# Fitting an antibody to Colicin D

How does an antibody grip a surface rich in threonine, proline and exposed backbone? This site on Colicin D from *Auraticoccus monumenti* mixes small nonpolar patches with polar groups that need new hydrogen-bond partners when water is displaced.

Target sequence: MVTSPHQVQKKFKHAGDFGIPGNYNKAKGEQYDRVLHDHVNAPTTTPIDGTYHREPVIHHLDTSTGLNVVTKPDGRFVTAWKFNSDQLRNVTTHGGL

Starting antibody Fv: VH: EVQLQQSGAELVRPGASVKLSCTGSGFTFSSYFMHWVKQRPEQGLEWIGRIYLGDGTAKYDPKFQGKATMTADTSSNTAYLQLSSLTSEDTAVYYCARPRIMAFEYWGQGTTLTVSS VL: DIVMTQSQKFMSTSVGDRVSVTCKASQNILYLVAWYQQKPGQSPKALIYSADIRASGVPDRFTGSGSGTDFTLTISNVQSEDLAEYFCQQTFTGPSTFGAGTKLELK

Predicted starting complex, target first:
Amino acid sequence: MVTSPHQVQKKFKHAGDFGIPGNYNKAKGEQYDRVLHDHVNAPTTTPIDGTYHREPVIHHLDTSTGLNVVTKPDGRFVTAWKFNSDQLRNVTTHGGL
Amino acid sequence: EVQLQQSGAELVRPGASVKLSCTGSGFTFSSYFMHWVKQRPEQGLEWIGRIYLGDGTAKYDPKFQGKATMTADTSSNTAYLQLSSLTSEDTAVYYCARPRIMAFEYWGQGTTLTVSS
Amino acid sequence: DIVMTQSQKFMSTSVGDRVSVTCKASQNILYLVAWYQQKPGQSPKALIYSADIRASGVPDRFTGSGSGTDFTLTISNVQSEDLAEYFCQQTFTGPSTFGAGTKLELK
Repeated sequence: MVTSPHQVQKKFKHAGDFGIPGNYNKAKGEQYDRVLHDHVNAPTTTPIDGTYHREPVIHHLDTSTGLNVVTKPDGRFVTAWKFNSDQLRNVTTHGGL
Repeated sequence: EVQLQQSGAELVRPGASVKLSCTGSGFTFSSYFMHWVKQRPEQGLEWIGRIYLGDGTAKYDPKFQGKATMTADTSSNTAYLQLSSLTSEDTAVYYCARPRIMAFEYWGQGTTLTVSS
Repeated sequence: DIVMTQSQKFMSTSVGDRVSVTCKASQNILYLVAWYQQKPGQSPKALIYSADIRASGVPDRFTGSGSGTDFTLTISNVQSEDLAEYFCQQTFTGPSTFGAGTKLELK
């Protein structure tokens, strides 16, 4: 997975789902970047070919927690958040939200 | 249409290594994961691991760490499974499989490996 | 590792019958089970994923059900071509694991 500081800051609004509470700062951005990489590399994470906003992506989903990280097929980080039960069901059924 | 073509049967001696191949067609090879599955009559199906075909990043079942090495070559649309230090326990059929959503929808035909002295 | 138990190794049936193959997980796996059919000399074929979603091209006489730990593959109106071995797979967490299989035989 490839991240940029700009994309991590832009998508920081869901960092609380990953255990990083409060408003963005540079230190929290670096922490979030590490947490996102750890999630994608975790053995409990399942990669699922799917869609996000009608574009092809990979959902890096931990089904036990509902935590998901979205990347482009080339590995670029797009966004991340904790799925609700409908989103979890949809992605595991047809790969979309 | 998606197709996975595997290399032919292998007969090898204990202690040797072998490299099995799986060639994909009908899809953008580098955009998918390839999985490897071992099958023995009495032990059933065992997941070996998965490899991202775009960059070669692999994850293994711990039981196969040190035994199996997965690689990929995007120029030939071919994934490889190398098995080292072969024993009779490695005698099996080996499948490559490409997932779709939450199941392996596409399977190679399997490669029979026989390890015999 | 999550253990997937198929308690029946063999089941006998007749063409036109309804048969159910069961699978039990050693822990709650939500609905995250897949089912495969395998005939002698062939690779496995996906039938069902996420407990009850049919894979592409699978006839509607194959249905899946269950959640939590107990899962069922049901074949209604069994055909002679349905004689095969059936495996469940948990897709809840890595490493993924399979049941030992259930062989469906004609009487």

Antibody residues are marked VH or VL and numbered sequentially along each chain; unmarked residues belong to the target. Each variant is compared with the template, the best design so far, which changes only where stated. All structures are computed, so every binding effect is a prediction rather than a measurement.

## 1. VH Tyr52Glu and VL Ser50Lys

How do these mutations change affinity for the target? They are predicted to lower it sharply.

In the template, VH Tyr52 rests against Ile58 and hydrogen-bonds to the Pro73 backbone, while VL Ser50 bonds to the Thr92 backbone. The variant cannot be placed reliably on the target. Either new charge may be costly to bury.

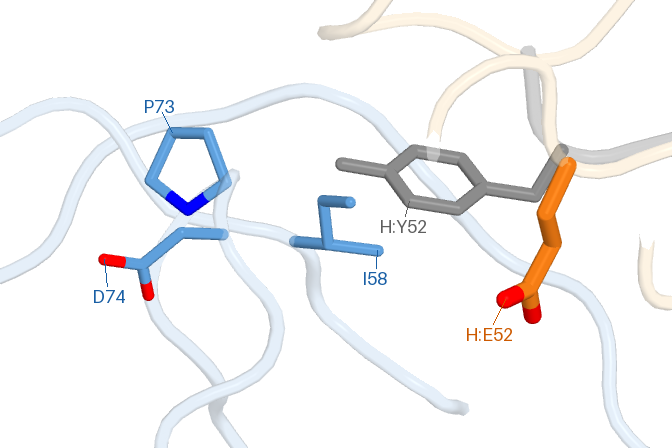
VH Tyr52Glu is overlaid on the template's pose, with the old side chain gray, the new one orange, and target Ile58, Pro73 and Asp74 blue. Dashes in these pictures mark polar contacts in a single prediction; the description keeps to bonds found in a majority of the models.

## 2. VH Lys59Asp and VL Thr91Asp

Is this pair neutral for binding? No, it is predicted to be detrimental.

VH Lys59 touches Asn41 and bonds to its backbone; aspartate, shorter and unable to donate that bond, meets Pro43 instead. VL Thr91 grazes Thr46, whereas its replacement finds no lasting partner. Elsewhere, VH Tyr32 gains a bond to Asp49, but VH Arg50 leaves Pro47 and VH Tyr52 loses its Pro73 bond.

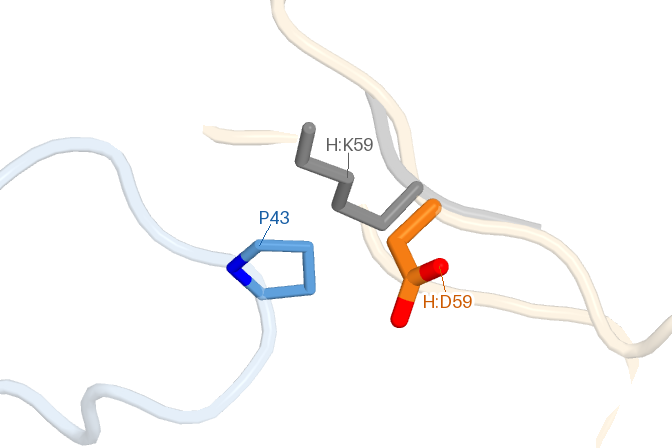
VH Lys59Asp appears near Pro43, with the template overlaid on the new pose.

## 3. VH Ile101Gln and VL Phe92Tyr

Are these mutations likely to harm binding? Yes, the predicted harm is large.

VH Ile101 lies against Thr92, Thr93 and His94, and VL Phe92 against Thr63 and Ser64. No dependable binding arrangement emerges for the variant. Both mutations add polarity where nonpolar packing may be preferred, but their effects cannot be separated.

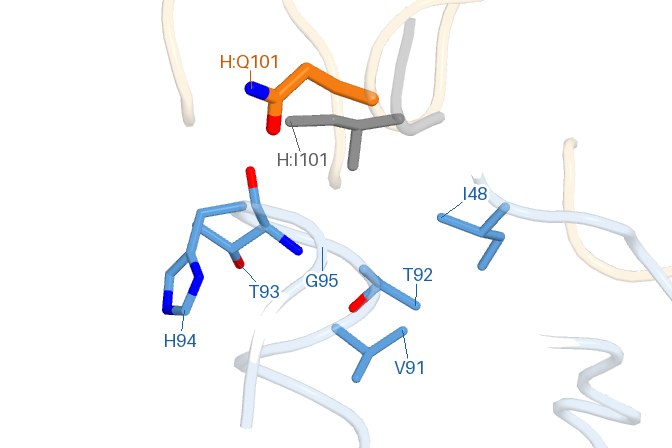
VH Ile101Gln is overlaid on the template's pose near Ile48, Thr92, Thr93 and His94.

## 4. VH Met102Gln

Which way does affinity move with this mutation? Steeply downward, by prediction.

Methionine spans Ile48 and Thr92, while glutamine keeps only Thr92. The side chains are similar in length, suggesting that the trouble is a polar amide beside hydrophobic Ile48.

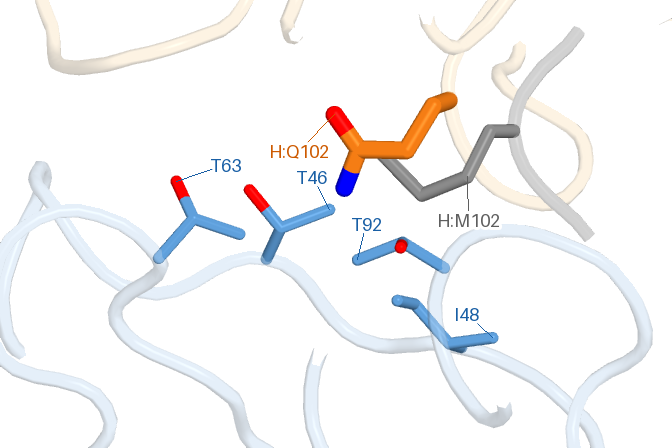
VH Met102Gln is shown with Thr46, Ile48, Thr63 and Thr92.

## 5. VH Pro99Ala

Does this variant show enhanced affinity over the template? Yes, its predicted affinity is higher, and it becomes the template.

Proline and alanine both merely brush Asp49, so direct contacts do not explain the gain. Removing proline's backbone constraint may let the CDR-H3 loop settle more favorably.

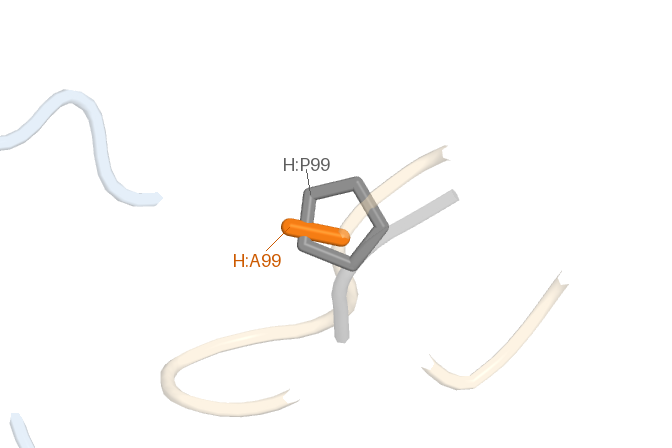
VH Pro99Ala is shown with no target residue near enough to draw.

## 6. VH Tyr52Gly and VL Leu30Tyr

What does this pair do to affinity? It is expected to reduce it greatly.

Glycine gives up VH Tyr52's bond to the Pro73 backbone. VL Leu30 skims Thr63 and Leu88, but tyrosine there holds no consistent contact. The antibody shifts: VH Thr28 and VH Tyr32 gain contacts, while VH Ser31 leaves Pro73 and VH Phe33 leaves Ile58 and His60. The missing ring may help position the antibody.

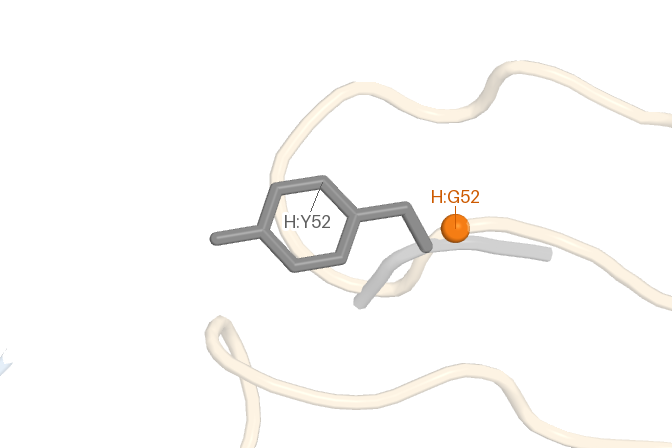
VH Tyr52Gly is shown with the template overlaid on the new pose and no target residue within drawing range.

## 7. VL Tyr49Phe

Is this a neutral change for binding? No, modeled binding weakens.

Both rings at this framework position press against Thr93, but only tyrosine hydrogen-bonds to its backbone. Since the mutation removes just the hydroxyl, that bond probably accounts for the difference.

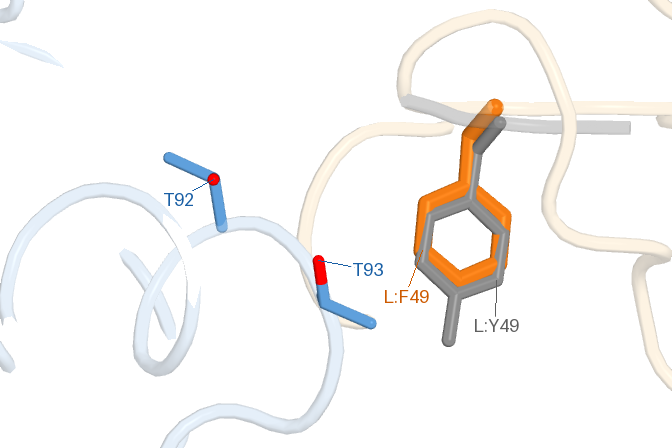
VL Tyr49Phe appears beside Thr92 and Thr93.

## 8. VL Ile53Val and VL Thr93Ser

Is binding likely to suffer from this pair? Yes, it is predicted to decline.

Each side chain loses a carbon. VL Val53 still meets the target's Thr93, and VL Ser93 still grazes Thr44. The unchanged contacts leave the loss unexplained.

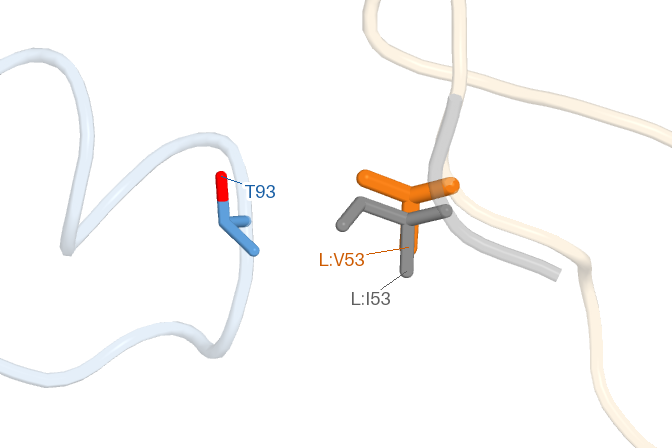
VL Ile53Val is shown beside target Thr93.

## 9. VH Phe33Met and VL Phe92Ser

In which direction do these mutations take affinity? Computed affinity falls a long way.

VH Phe33 covers Pro47, Ile58 and His60; methionine retains only Pro47. VL Ser92 keeps its backbone bond to Thr63 but loses the ring's packing against Thr63 and Ser64. Contacts around Asp49 also rearrange, and VL Tyr31 stops packing against Thr92. Lost aromatic surface at either mutated position is a plausible cause.

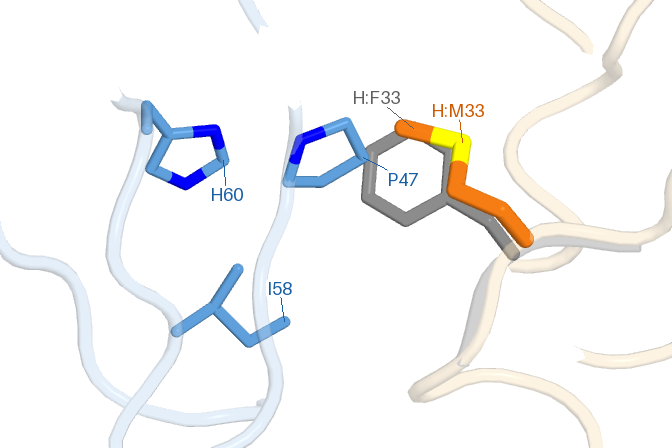
VH Phe33Met appears with Pro47, Ile58 and His60.

## 10. VL Tyr31Ser

Does this variant bind more tightly than the template? No, its predicted affinity is diminished.

This CDR-L1 tyrosine lies against Arg89 and Thr92 on a target helix, hydrogen-bonding to Thr92 and the backbones of Leu88 and Arg89. Serine sustains none of these contacts, presumably because its hydroxyl cannot reach.

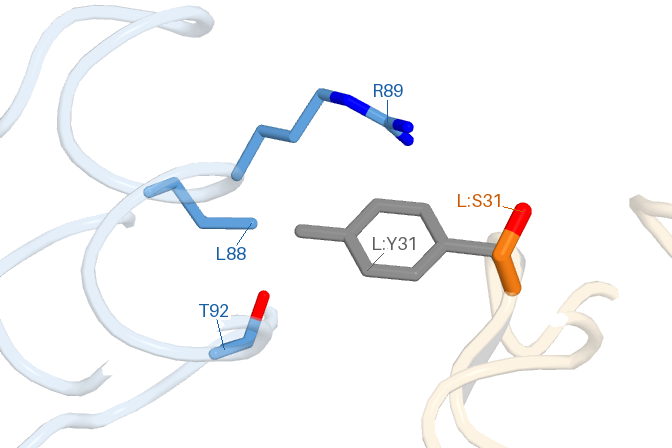
VL Tyr31Ser is shown with Leu88, Arg89 and Thr92.

## 11. VH Ser31Asp and VL Pro95Leu

How does affinity respond to this pair? It is predicted to rise, and both mutations join the template.

VH Asp31 touches Pro73 as serine does. VL Pro95 has no lasting target contact, but leucine reaches Pro43 and Thr44. That target loop also gains backbone hydrogen bonds from VH Arg50 and VL Gly94, plus contact with VH Lys59, although VH Phe33 loses His60. The contacts point toward leucine, but neither mutation is tested alone.

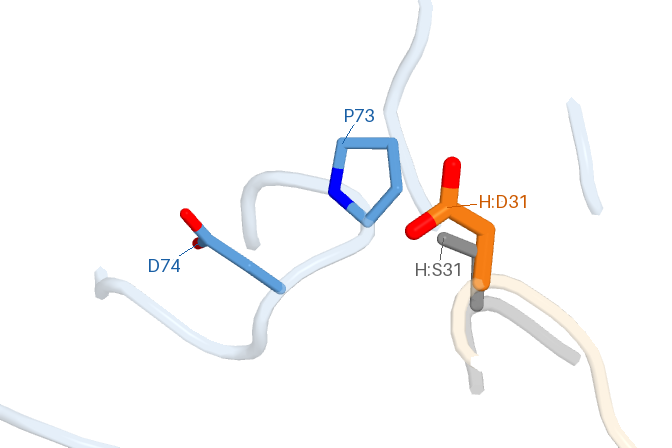
VH Ser31Asp appears beside Pro73 and Asp74.

## 12. VL Tyr31Glu and VL Phe92Leu

Are these mutations neutral for binding? No, they are predicted to be severely detrimental.

Glutamate forfeits VL Tyr31's hold on Leu88, Arg89 and Thr92. VL Leu92 preserves the backbone bond and packing with Thr63 but misses Ser64. As in variants 9 and 10, smaller replacements seem unable to do the rings' work.

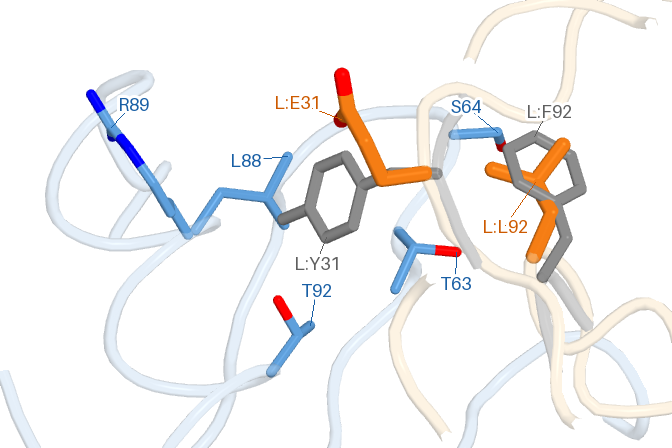
VL Phe92Leu and VL Tyr31Glu are shown with Thr63, Ser64, Leu88, Arg89 and Thr92.

## 13. VH Asp55Asn and VL Ser50Gly

Is this pair likely to hurt binding? Yes, weaker binding is expected.

VH Asp55 gives up only a glancing contact with Met1, whereas VL Ser50 loses its bond to the Thr92 backbone, perhaps the greater cost. VH Arg50 and VH Lys59 also lose their links to Pro43, and VL Tyr31 its bond to Leu88.

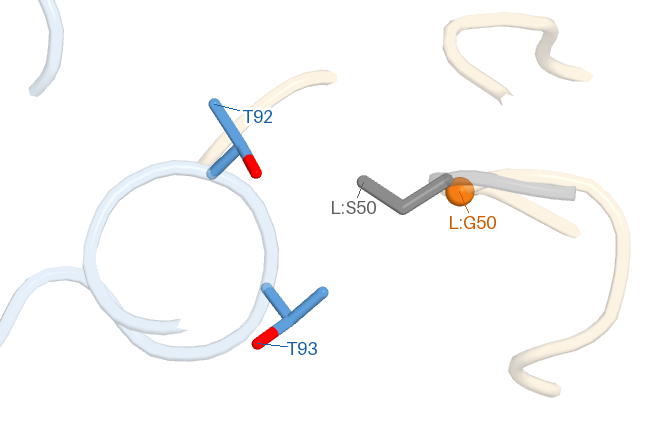
VL Ser50Gly appears with Thr92 and Thr93.

## 14. VH Tyr52Phe

Where does affinity go with this mutation? It is predicted to stay about level, and the template keeps tyrosine.

Phenylalanine trades the Pro73 backbone bond for packing against Ile58. Together with variants 1 and 6, this suggests that the ring matters more here than the hydroxyl.

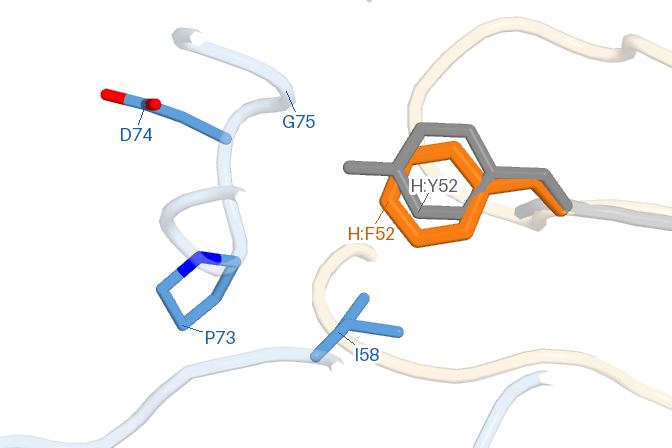
VH Tyr52Phe is shown with Ile58, Pro73, Asp74 and Gly75.

## 15. VH Phe33Tyr and VH Met102Leu

Does this variant surpass the template in affinity? Yes, computed affinity is enhanced, and both mutations are kept.

VH Tyr33 retains Pro47 and Ile58 and adds His60, while VH Tyr52 gains a bond to the Gly75 backbone. VH Leu102 preserves contact with both Ile48 and Thr92, consistent with the nonpolar preference suggested by variant 4. Either mutation could supply the gain.

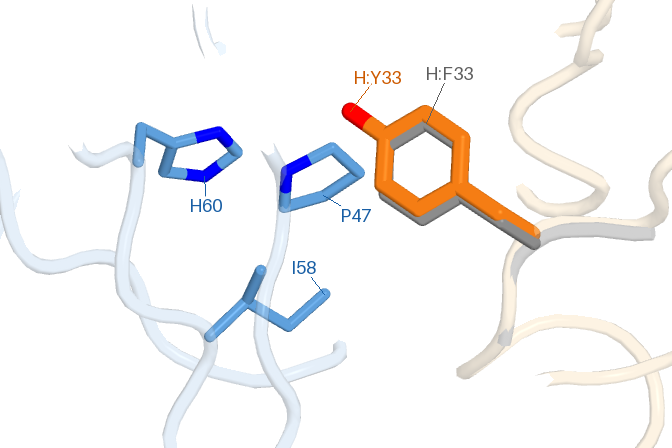
VH Phe33Tyr appears with Pro47, Ile58 and His60.

## What this target wants

Variant 15 is the best design overall, with far better predicted binding than the start. It carries VH Ser31Asp, VH Phe33Tyr, VH Pro99Ala, VH Met102Leu and VL Pro95Leu.

Final sequence: VH: EVQLQQSGAELVRPGASVKLSCTGSGFTFSDYYMHWVKQRPEQGLEWIGRIYLGDGTAKYDPKFQGKATMTADTSSNTAYLQLSSLTSEDTAVYYCARARILAFEYWGQGTTLTVSS VL: DIVMTQSQKFMSTSVGDRVSVTCKASQNILYLVAWYQQKPGQSPKALIYSADIRASGVPDRFTGSGSGTDFTLTISNVQSEDLAEYFCQQTFTGLSTFGAGTKLELK

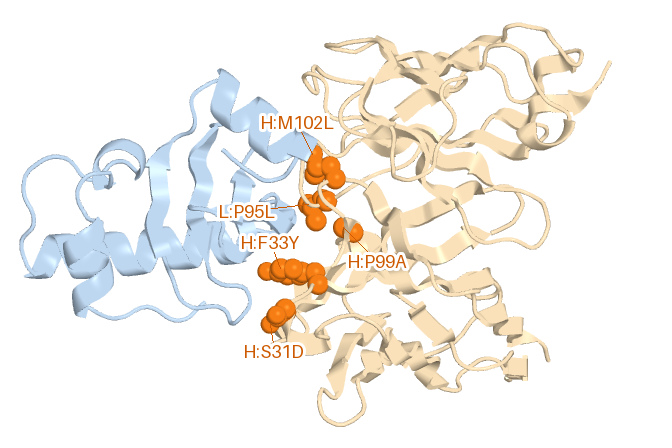
The final complex shows the target in pale blue, the antibody in pale orange and the mutated side chains as orange spheres.

Around Thr92 and Thr93, the predictions favor hydroxyls that reach their partners: VL Tyr31, VL Tyr49 and probably VL Ser50. Alongside these they favor nonpolar side chains at VH 102, facing Ile48, and less certainly at VH 101 and VL 53.

Aromatic rings appear preferred at VH 33 over the target's strands, VH 52 near Pro73, and VL 92 against Thr63 and Ser64, though that evidence comes mostly from paired mutations. Alanine is favored over proline at VH 99, and leucine at VL 95 may help engage the Pro43 loop.

The predictions argue against shrinking these rings, making nonpolar contacts polar, or removing a hydrogen bond to the target's backbone without a compensating contact.